# Varying a nanobody against a PemK/MazF family toxin

A lysine in a surface loop, met by both CDR1 and CDR2 of the starting nanobody, stood out at this site. The target was a type II toxin-antitoxin system PemK/MazF family toxin from a Campylobacteraceae bacterium. All structures and binding effects described here were computed, and none was measured.

Target sequence: MKRIEQGDIYLVNFGRKYNSEIGKIRPAVIVQHDMLNRTLPHVRYKGVLVVPLTTDDVITEYKITVSKRENLHKDSFIIANWICTIDYTHILFEKGRLTKLRAQEIEELKKRICALM

Starting nanobody, numbered sequentially rather than by an antibody scheme: QVQLVESGGGPVEAGGSLRLSCAASGRTSSIEEMAWFRQAPGKEREFLSVLNFAVPWTSIADSVKGRFTMSRDPAKITVYLQMNGLKPEDTAVYYCAAGREANYSDEPRPDEFDDWGQGTQVTVSS

Co-folded model of the target and the binder:
Amino acid sequence: MKRIEQGDIYLVNFGRKYNSEIGKIRPAVIVQHDMLNRTLPHVRYKGVLVVPLTTDDVITEYKITVSKRENLHKDSFIIANWICTIDYTHILFEKGRLTKLRAQEIEELKKRICALM
Amino acid sequence: QVQLVESGGGPVEAGGSLRLSCAASGRTSSIEEMAWFRQAPGKEREFLSVLNFAVPWTSIADSVKGRFTMSRDPAKITVYLQMNGLKPEDTAVYYCAAGREANYSDEPRPDEFDDWGQGTQVTVSS
Repeated sequence: MKRIEQGDIYLVNFGRKYNSEIGKIRPAVIVQHDMLNRTLPHVRYKGVLVVPLTTDDVITEYKITVSKRENLHKDSFIIANWICTIDYTHILFEKGRLTKLRAQEIEELKKRICALM
Repeated sequence: QVQLVESGGGPVEAGGSLRLSCAASGRTSSIEEMAWFRQAPGKEREFLSVLNFAVPWTSIADSVKGRFTMSRDPAKITVYLQMNGLKPEDTAVYYCAAGREANYSDEPRPDEFDDWGQGTQVTVSS
């Protein structure tokens, strides 16, 4: 089983697009705590909490900018209010990790997610 | 608006190679993906390959896997199709297409692309 860590960005299969829902495959950041990531091999239901990214720069205050780096070839934006759970098997590991958020970016993302509640 | 110009087509002998180019101009910052299609007389447009500019997503049709390779220029919005081991059944007009939304599909359909080039003829003689 491939290890994942908080802040990793992978391509993720989100399934069918309906109306305002996220499309089929998009880059997404793993947001859950690494304690949860370490338990994945030992649990029956392998849900992973993620937040998708977009290159569309029209979103307002819930947007976090991730400058291009590593295998993220365009400046991208995290859509904090589209947080969701996907099955571990929907992560496209064969395409490799795109990049990883810096610790400061992870902390800012946590603040934005908490502000939605 | 985006304009796409294909080049590099022409006659070639069976077993030979060609390299097609597609240069994009206009509002190229809006392009998320580019693809190659081909259309033989009396047939539907056939998907060949797609490449994404934001992430390293690519797909190539099984019918040409191992013979055709898609690539991009790292400095500009230009894509290439390297075609090796050409056969008479590869004879077609080859089209470049660009999309403003990424599909991330292994076989995107022609109606999922916003802009098209005029095409370049490839003719493979036996």

That lysine, target Lys74, formed a hydrogen bond with the backbone of binder Ile31 and lay against binder Ala54. Also in CDR1, Glu32 hydrogen-bonded to target Thr55. In CDR2, Ala54 paired its backbone with that of target His73, and Val55, Pro56 and Trp57 covered neighboring surface. From CDR3, Tyr104 rested on target Leu11 and Ile25.

All substitutions were in the binder. Each variant was built on and compared with the reference, the best design up to that point.

## 1. I31Y/Y104F

I31Y/Y104F reduced predicted binding. Ile31 in CDR1 had bonded to target Lys74 through its backbone, while Tyr104 in CDR3 had covered target Leu11 and Ile25. The variant could not be placed reliably, so either the larger ring at 31 or the missing hydroxyl at 104 might have been responsible.

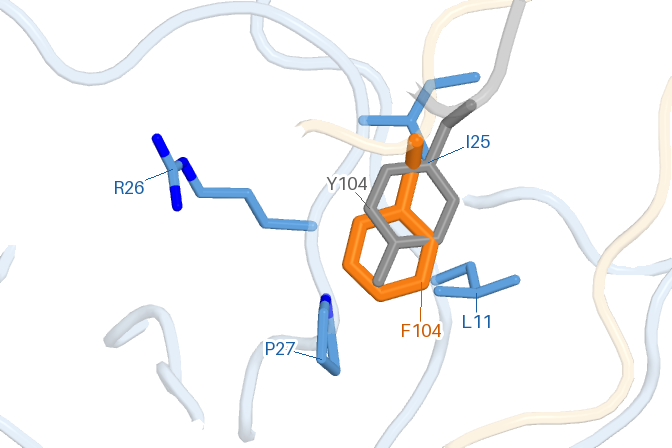
Y104F near target Leu11, Ile25, Arg26 and Pro27, with the old side chain in gray, the new one in orange and target residues in blue. Each close-up shows one of several predicted models, with close polar atoms joined by dashes; the text counts only contacts that most of the models share.

## 2. E32T/W57D

With E32T/W57D, predicted binding fell. Glu32 had hydrogen-bonded to target Thr55, and Trp57 in CDR2 had lain against target Leu11 and Lys95. No dependable model of the complex emerged. Threonine shortens the reach at 32, and aspartate replaces a broad ring with a small charged group, plausibly a poor neighbor for leucine.

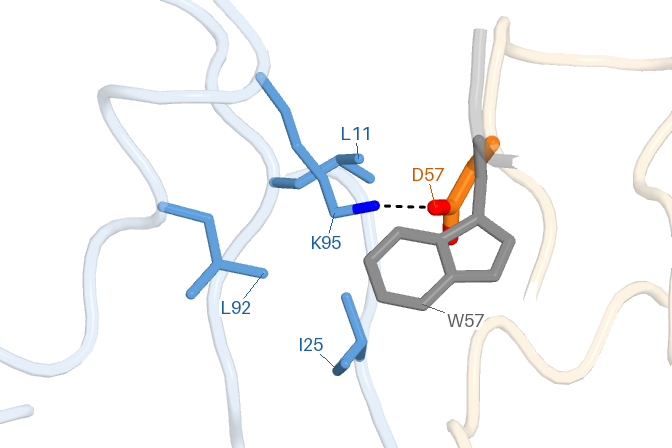
W57D with target Leu11, Ile25, Leu92 and Lys95.

## 3. A54N/P56Q

Predicted binding was essentially unchanged by A54N/P56Q in CDR2. Asn54 kept alanine's contacts and added hydrogen bonds to the backbone of target His73 and Lys74. Gln56 still touched target His73 but lost proline's contact with Asn71. Gain and loss may have cancelled, and the starting design remained the reference.

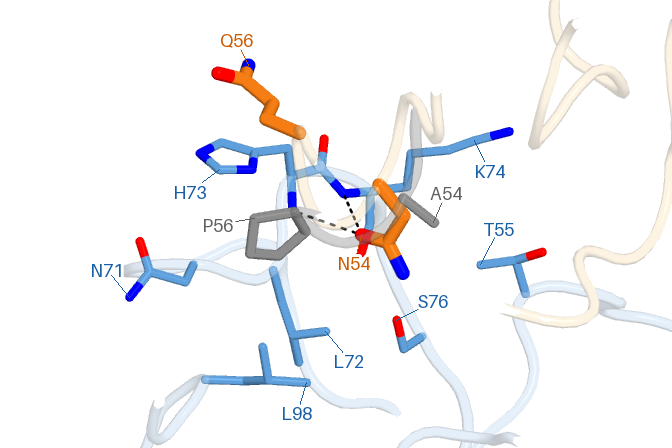
A54N/P56Q beside target Asn71, Leu72, His73 and Lys74.

## 4. F53L/P56L

The CDR2 pair F53L/P56L lowered predicted binding. Phe53 had only grazed target His73 and Lys74, whereas Pro56 had sat against Asn71 and His73. The variant's position on the target was uncertain. Losing an aromatic ring and proline's backbone constraint together may have altered the loop's shape.

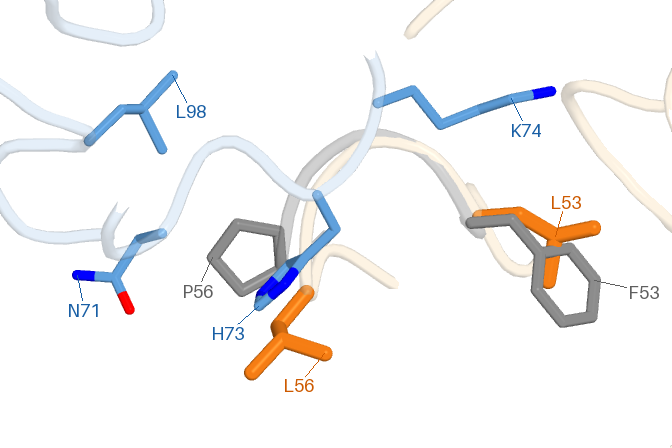
F53L/P56L near target Asn71, His73, Lys74 and Leu98.

## 5. S29F/Y104M

S29F/Y104M left predicted binding about the same. Position 29 in CDR1 only brushed target Lys74, whether as serine or phenylalanine. Met104 retained target Ile25 but gave up Leu11, and binder Glu32 gained a salt bridge to target Lys74. An aromatic ring at 104 thus appeared dispensable in this combination, though the variant was not carried forward.

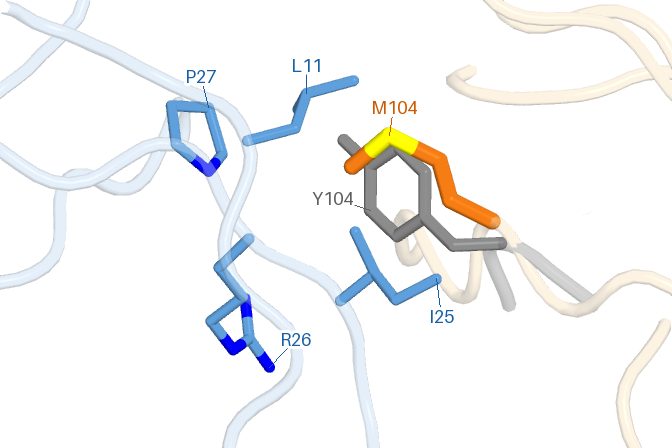
Y104M with target Leu11, Ile25, Arg26 and Pro27.

## 6. V55F/E101D

Predicted binding dropped with V55F/E101D. Val55 in CDR2 had nestled against target Leu11 and Leu98, and Glu101 in CDR3 had made only marginal contact with target Lys17. One side chain grew and the other shortened, but without a trustworthy pose the contacts could not show which mattered.

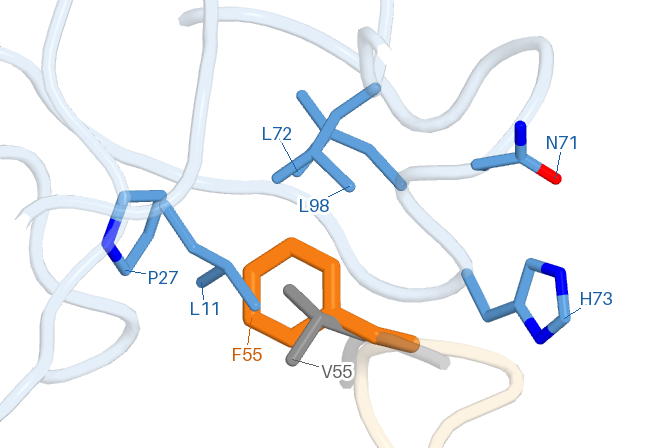
V55F among target Leu11, Pro27, Leu72, His73 and Leu98.

## 7. P56E/Y104R

P56E/Y104R weakened predicted binding. It put a negative charge where proline had met target Asn71 and His73, and a positive one where tyrosine had met target Leu11 and Ile25. The complex was not modelled with confidence. Charged groups are costly to strip of water, which may have counted especially beside those aliphatic residues.

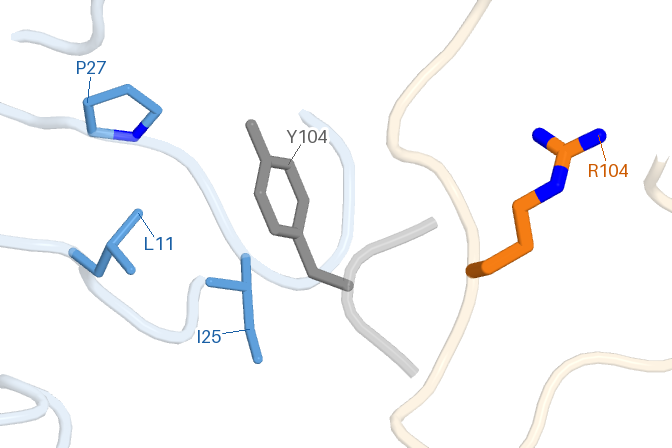
Y104R, with the variant overlaid on the reference pose, near target Leu11, Ile25 and Pro27.

## 8. A54E/T58E

For A54E/T58E, both in CDR2, predicted binding was reduced. Ala54 had fitted closely against target His73 and Lys74, while Thr58 had skimmed target Lys95. Glutamates near lysines might seem attractive, yet no reliable arrangement resulted. A long charged side chain may have been hard to accommodate where the backbones paired.

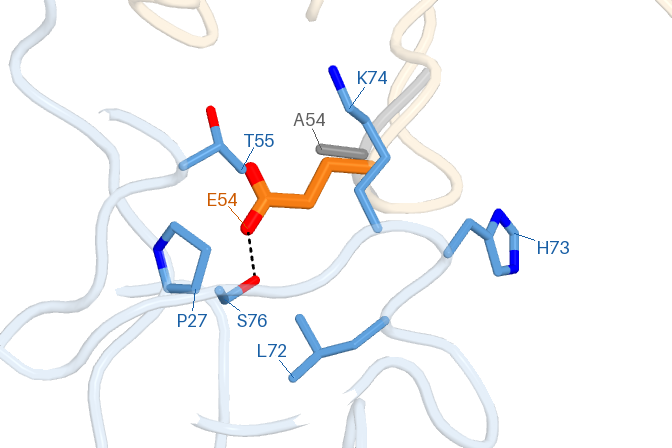
A54E near target Thr55, Leu72, His73 and Lys74.

## 9. P56I/T58G

Predicted binding declined with P56I/T58G. Proline's fit against target Asn71 and His73 and threonine's faint contact with target Lys95 gave way to an unresolved interface. Both substitutions allow more backbone motion, so a looser CDR2 was one possible cause.

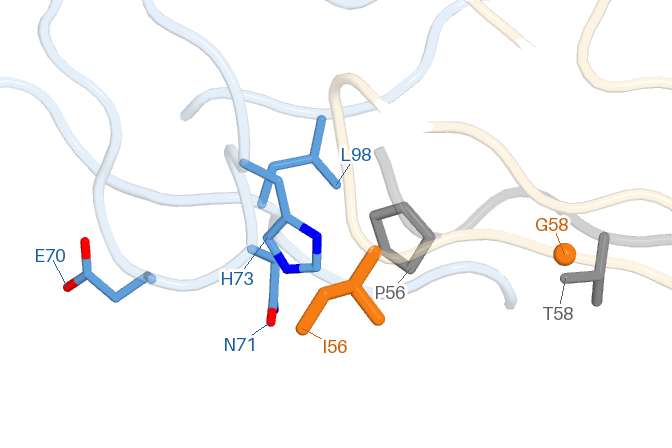
P56I/T58G with target Glu70, Asn71, His73 and Leu98.

## 10. V55P/A102S

V55P/A102S also reduced predicted binding. Val55 had touched target Leu11 and Leu98, whereas Ala102 in CDR3 had no consistent partner. The variant found no convincing placement. A proline directly before Pro56 could have distorted CDR2, although the serine's effect was not tested separately.

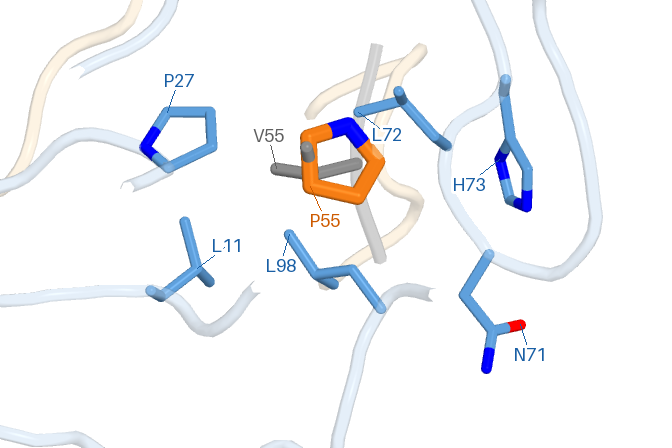
V55P, with the variant overlaid on the reference pose, near target Leu11, Pro27, His73 and Leu98.

## 11. E32D/Y104A

E32D/Y104A improved predicted binding and became the reference. Asp32 preserved the hydrogen bond and close contact with target Thr55 and added a salt bridge to target Lys74. Ala104 gave up tyrosine's packing against target Leu11 and Ile25 but formed a backbone-to-backbone hydrogen bond with Ile25.

The small side chain may have let CDR3 approach that target strand, while the shorter acid suited both of its partners. Neither substitution could be credited alone, and a similar salt bridge had appeared in variant 5 without a net gain.

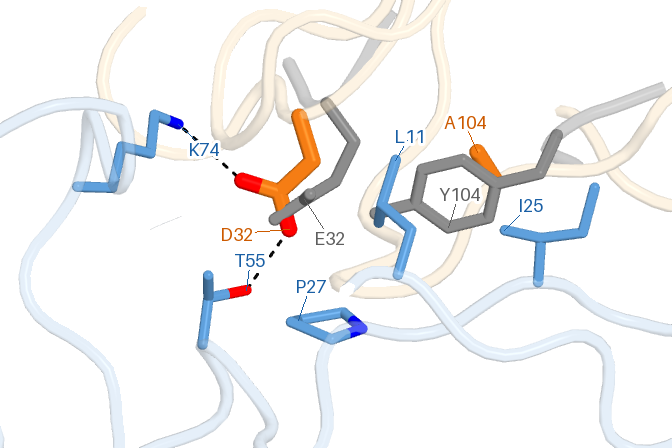
E32D/Y104A with target Leu11, Ile25, Pro27, Thr55 and Lys74.

## 12. P56V/T58I

Predicted binding fell sharply with P56V/T58I. In the new reference, Pro56 lay against target Asn71, His73 and Leu98, and Thr58 had no lasting contact. The variant could not be positioned with any certainty. Two beta-branched hydrophobic residues may have failed to preserve the CDR2 shape that presented proline to this surface.

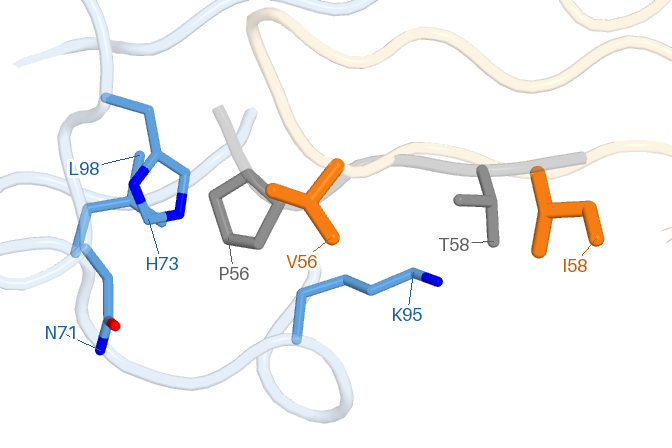
P56V/T58I near target Asn71, His73, Lys95 and Leu98.

## 13. V55F/D106Y

V55F/D106Y greatly improved predicted binding, and both substitutions were carried forward. Val55 had touched target Leu11, and Phe55 extended that contact to Pro27. In CDR3, Asp106 had merely grazed target Ile22, whereas Tyr106 settled against Ile25. Binder Asp32 lost its packing against target Thr55 but kept the hydrogen bond.

Both rings plausibly covered more of the hydrophobic strand surface. V55F had also been part of variant 6, where predicted binding fell, so its partner substitution or the surrounding sequence mattered. Removing Tyr104, which had also touched target Leu11, may have made room for it.

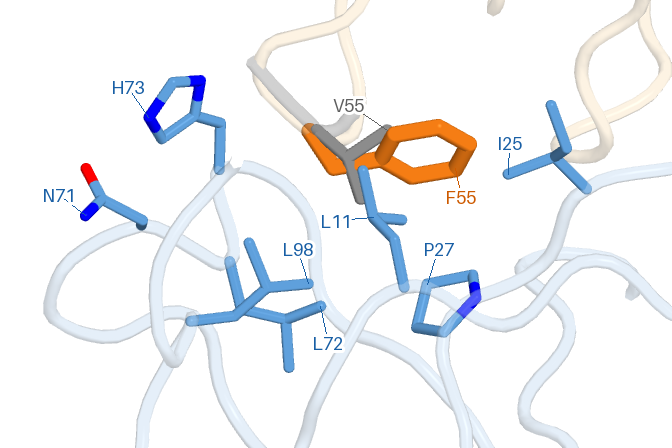
V55F among target Leu11, Ile25, Pro27, His73 and Leu98.

## 14. I31Q/F53I

With I31Q/F53I, predicted binding was reduced. Gln31 kept the backbone hydrogen bond to target Lys74, and Ile53 retained a glancing contact with target His73 but not Lys74. Elsewhere, binder Ser105 gained a hydrogen bond to target Lys24, while binder Ala102 lost contact with target Thr55. These small shifts did not clearly explain the decline.

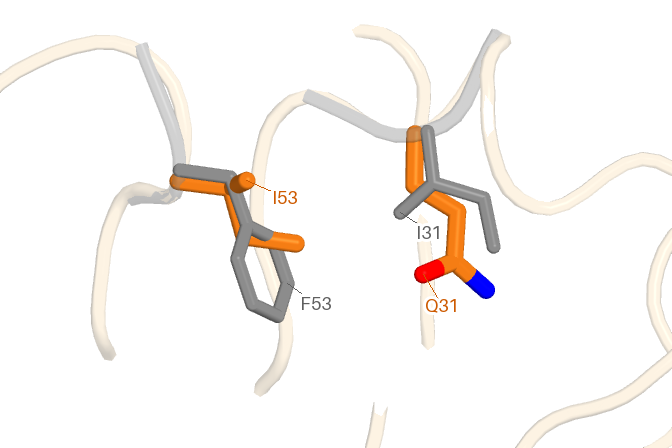
I31Q/F53I, with no target residue close enough to be drawn.

## 15. D32Q/A54R

D32Q/A54R brought a large reduction in predicted binding. Asp32 had linked target Thr55 and Lys74, and Ala54 had fitted against target His73 and Lys74. No credible pose remained. Glutamine cannot form the salt bridge, and arginine adds bulk and positive charge beside the lysine, so both changes may have hurt.

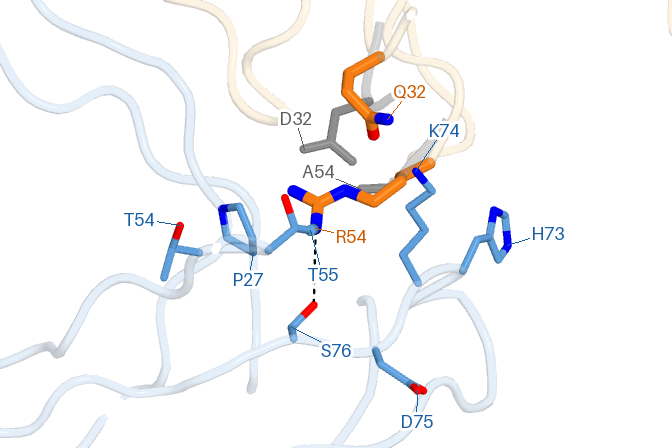
D32Q/A54R near target Thr55, His73, Lys74 and Asp75.

## What the predictions favor at this site

The best design was variant 13, carrying E32D/V55F/Y104A/D106Y. Its interface was modelled confidently, and its predicted binding was far better than that of the start.

Final sequence: QVQLVESGGGPVEAGGSLRLSCAASGRTSSIDEMAWFRQAPGKEREFLSVLNFAFPWTSIADSVKGRFTMSRDPAKITVYLQMNGLKPEDTAVYYCAAGREANASYEPRPDEFDDWGQGTQVTVSS

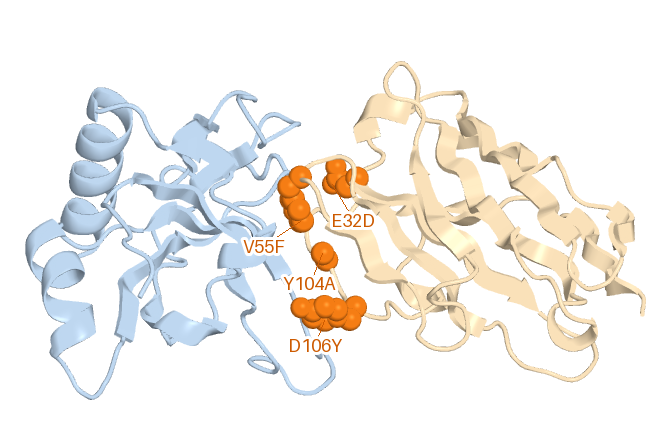
The final complex, with the target in pale blue, the binder in pale orange and side chains that differ from the start as orange spheres.

Because substitutions always came in pairs, preferences at single positions remain inferences. Around target Lys74, the predictions favor a short acid at binder position 32 that also reaches target Thr55, supported by backbone hydrogen bonds from binder residues 29 and 31. Position 54 suits a compact, uncharged residue whose backbone pairs with target His73. Proline is preferred at 56, against target Asn71 and His73, although glutamine was tolerated alongside Asn54.

On the target's strands, the predictions favor aromatic side chains combined with a small one at 104. Binder Phe55 covered target Leu11 and Pro27, Trp57 met Ile25 and the helical Lys95, and Tyr106 also lay against Ile25, to which Ala104 bonded through its backbone. The rest of CDR3 completed the final interface: Glu101 and Glu112 formed salt bridges with target Lys24, Asn103 rested against target Lys24 and Arg26, and Ala102 touched target Thr55.

The predictions argue against long charged side chains at binder position 54, charges at 56, 57 or 104, and neutralizing position 32. They also discourage proline at 55, aliphatic replacements for Pro56, and replacing Ile31 or Phe53, whose side chains may matter more than their direct contacts suggest.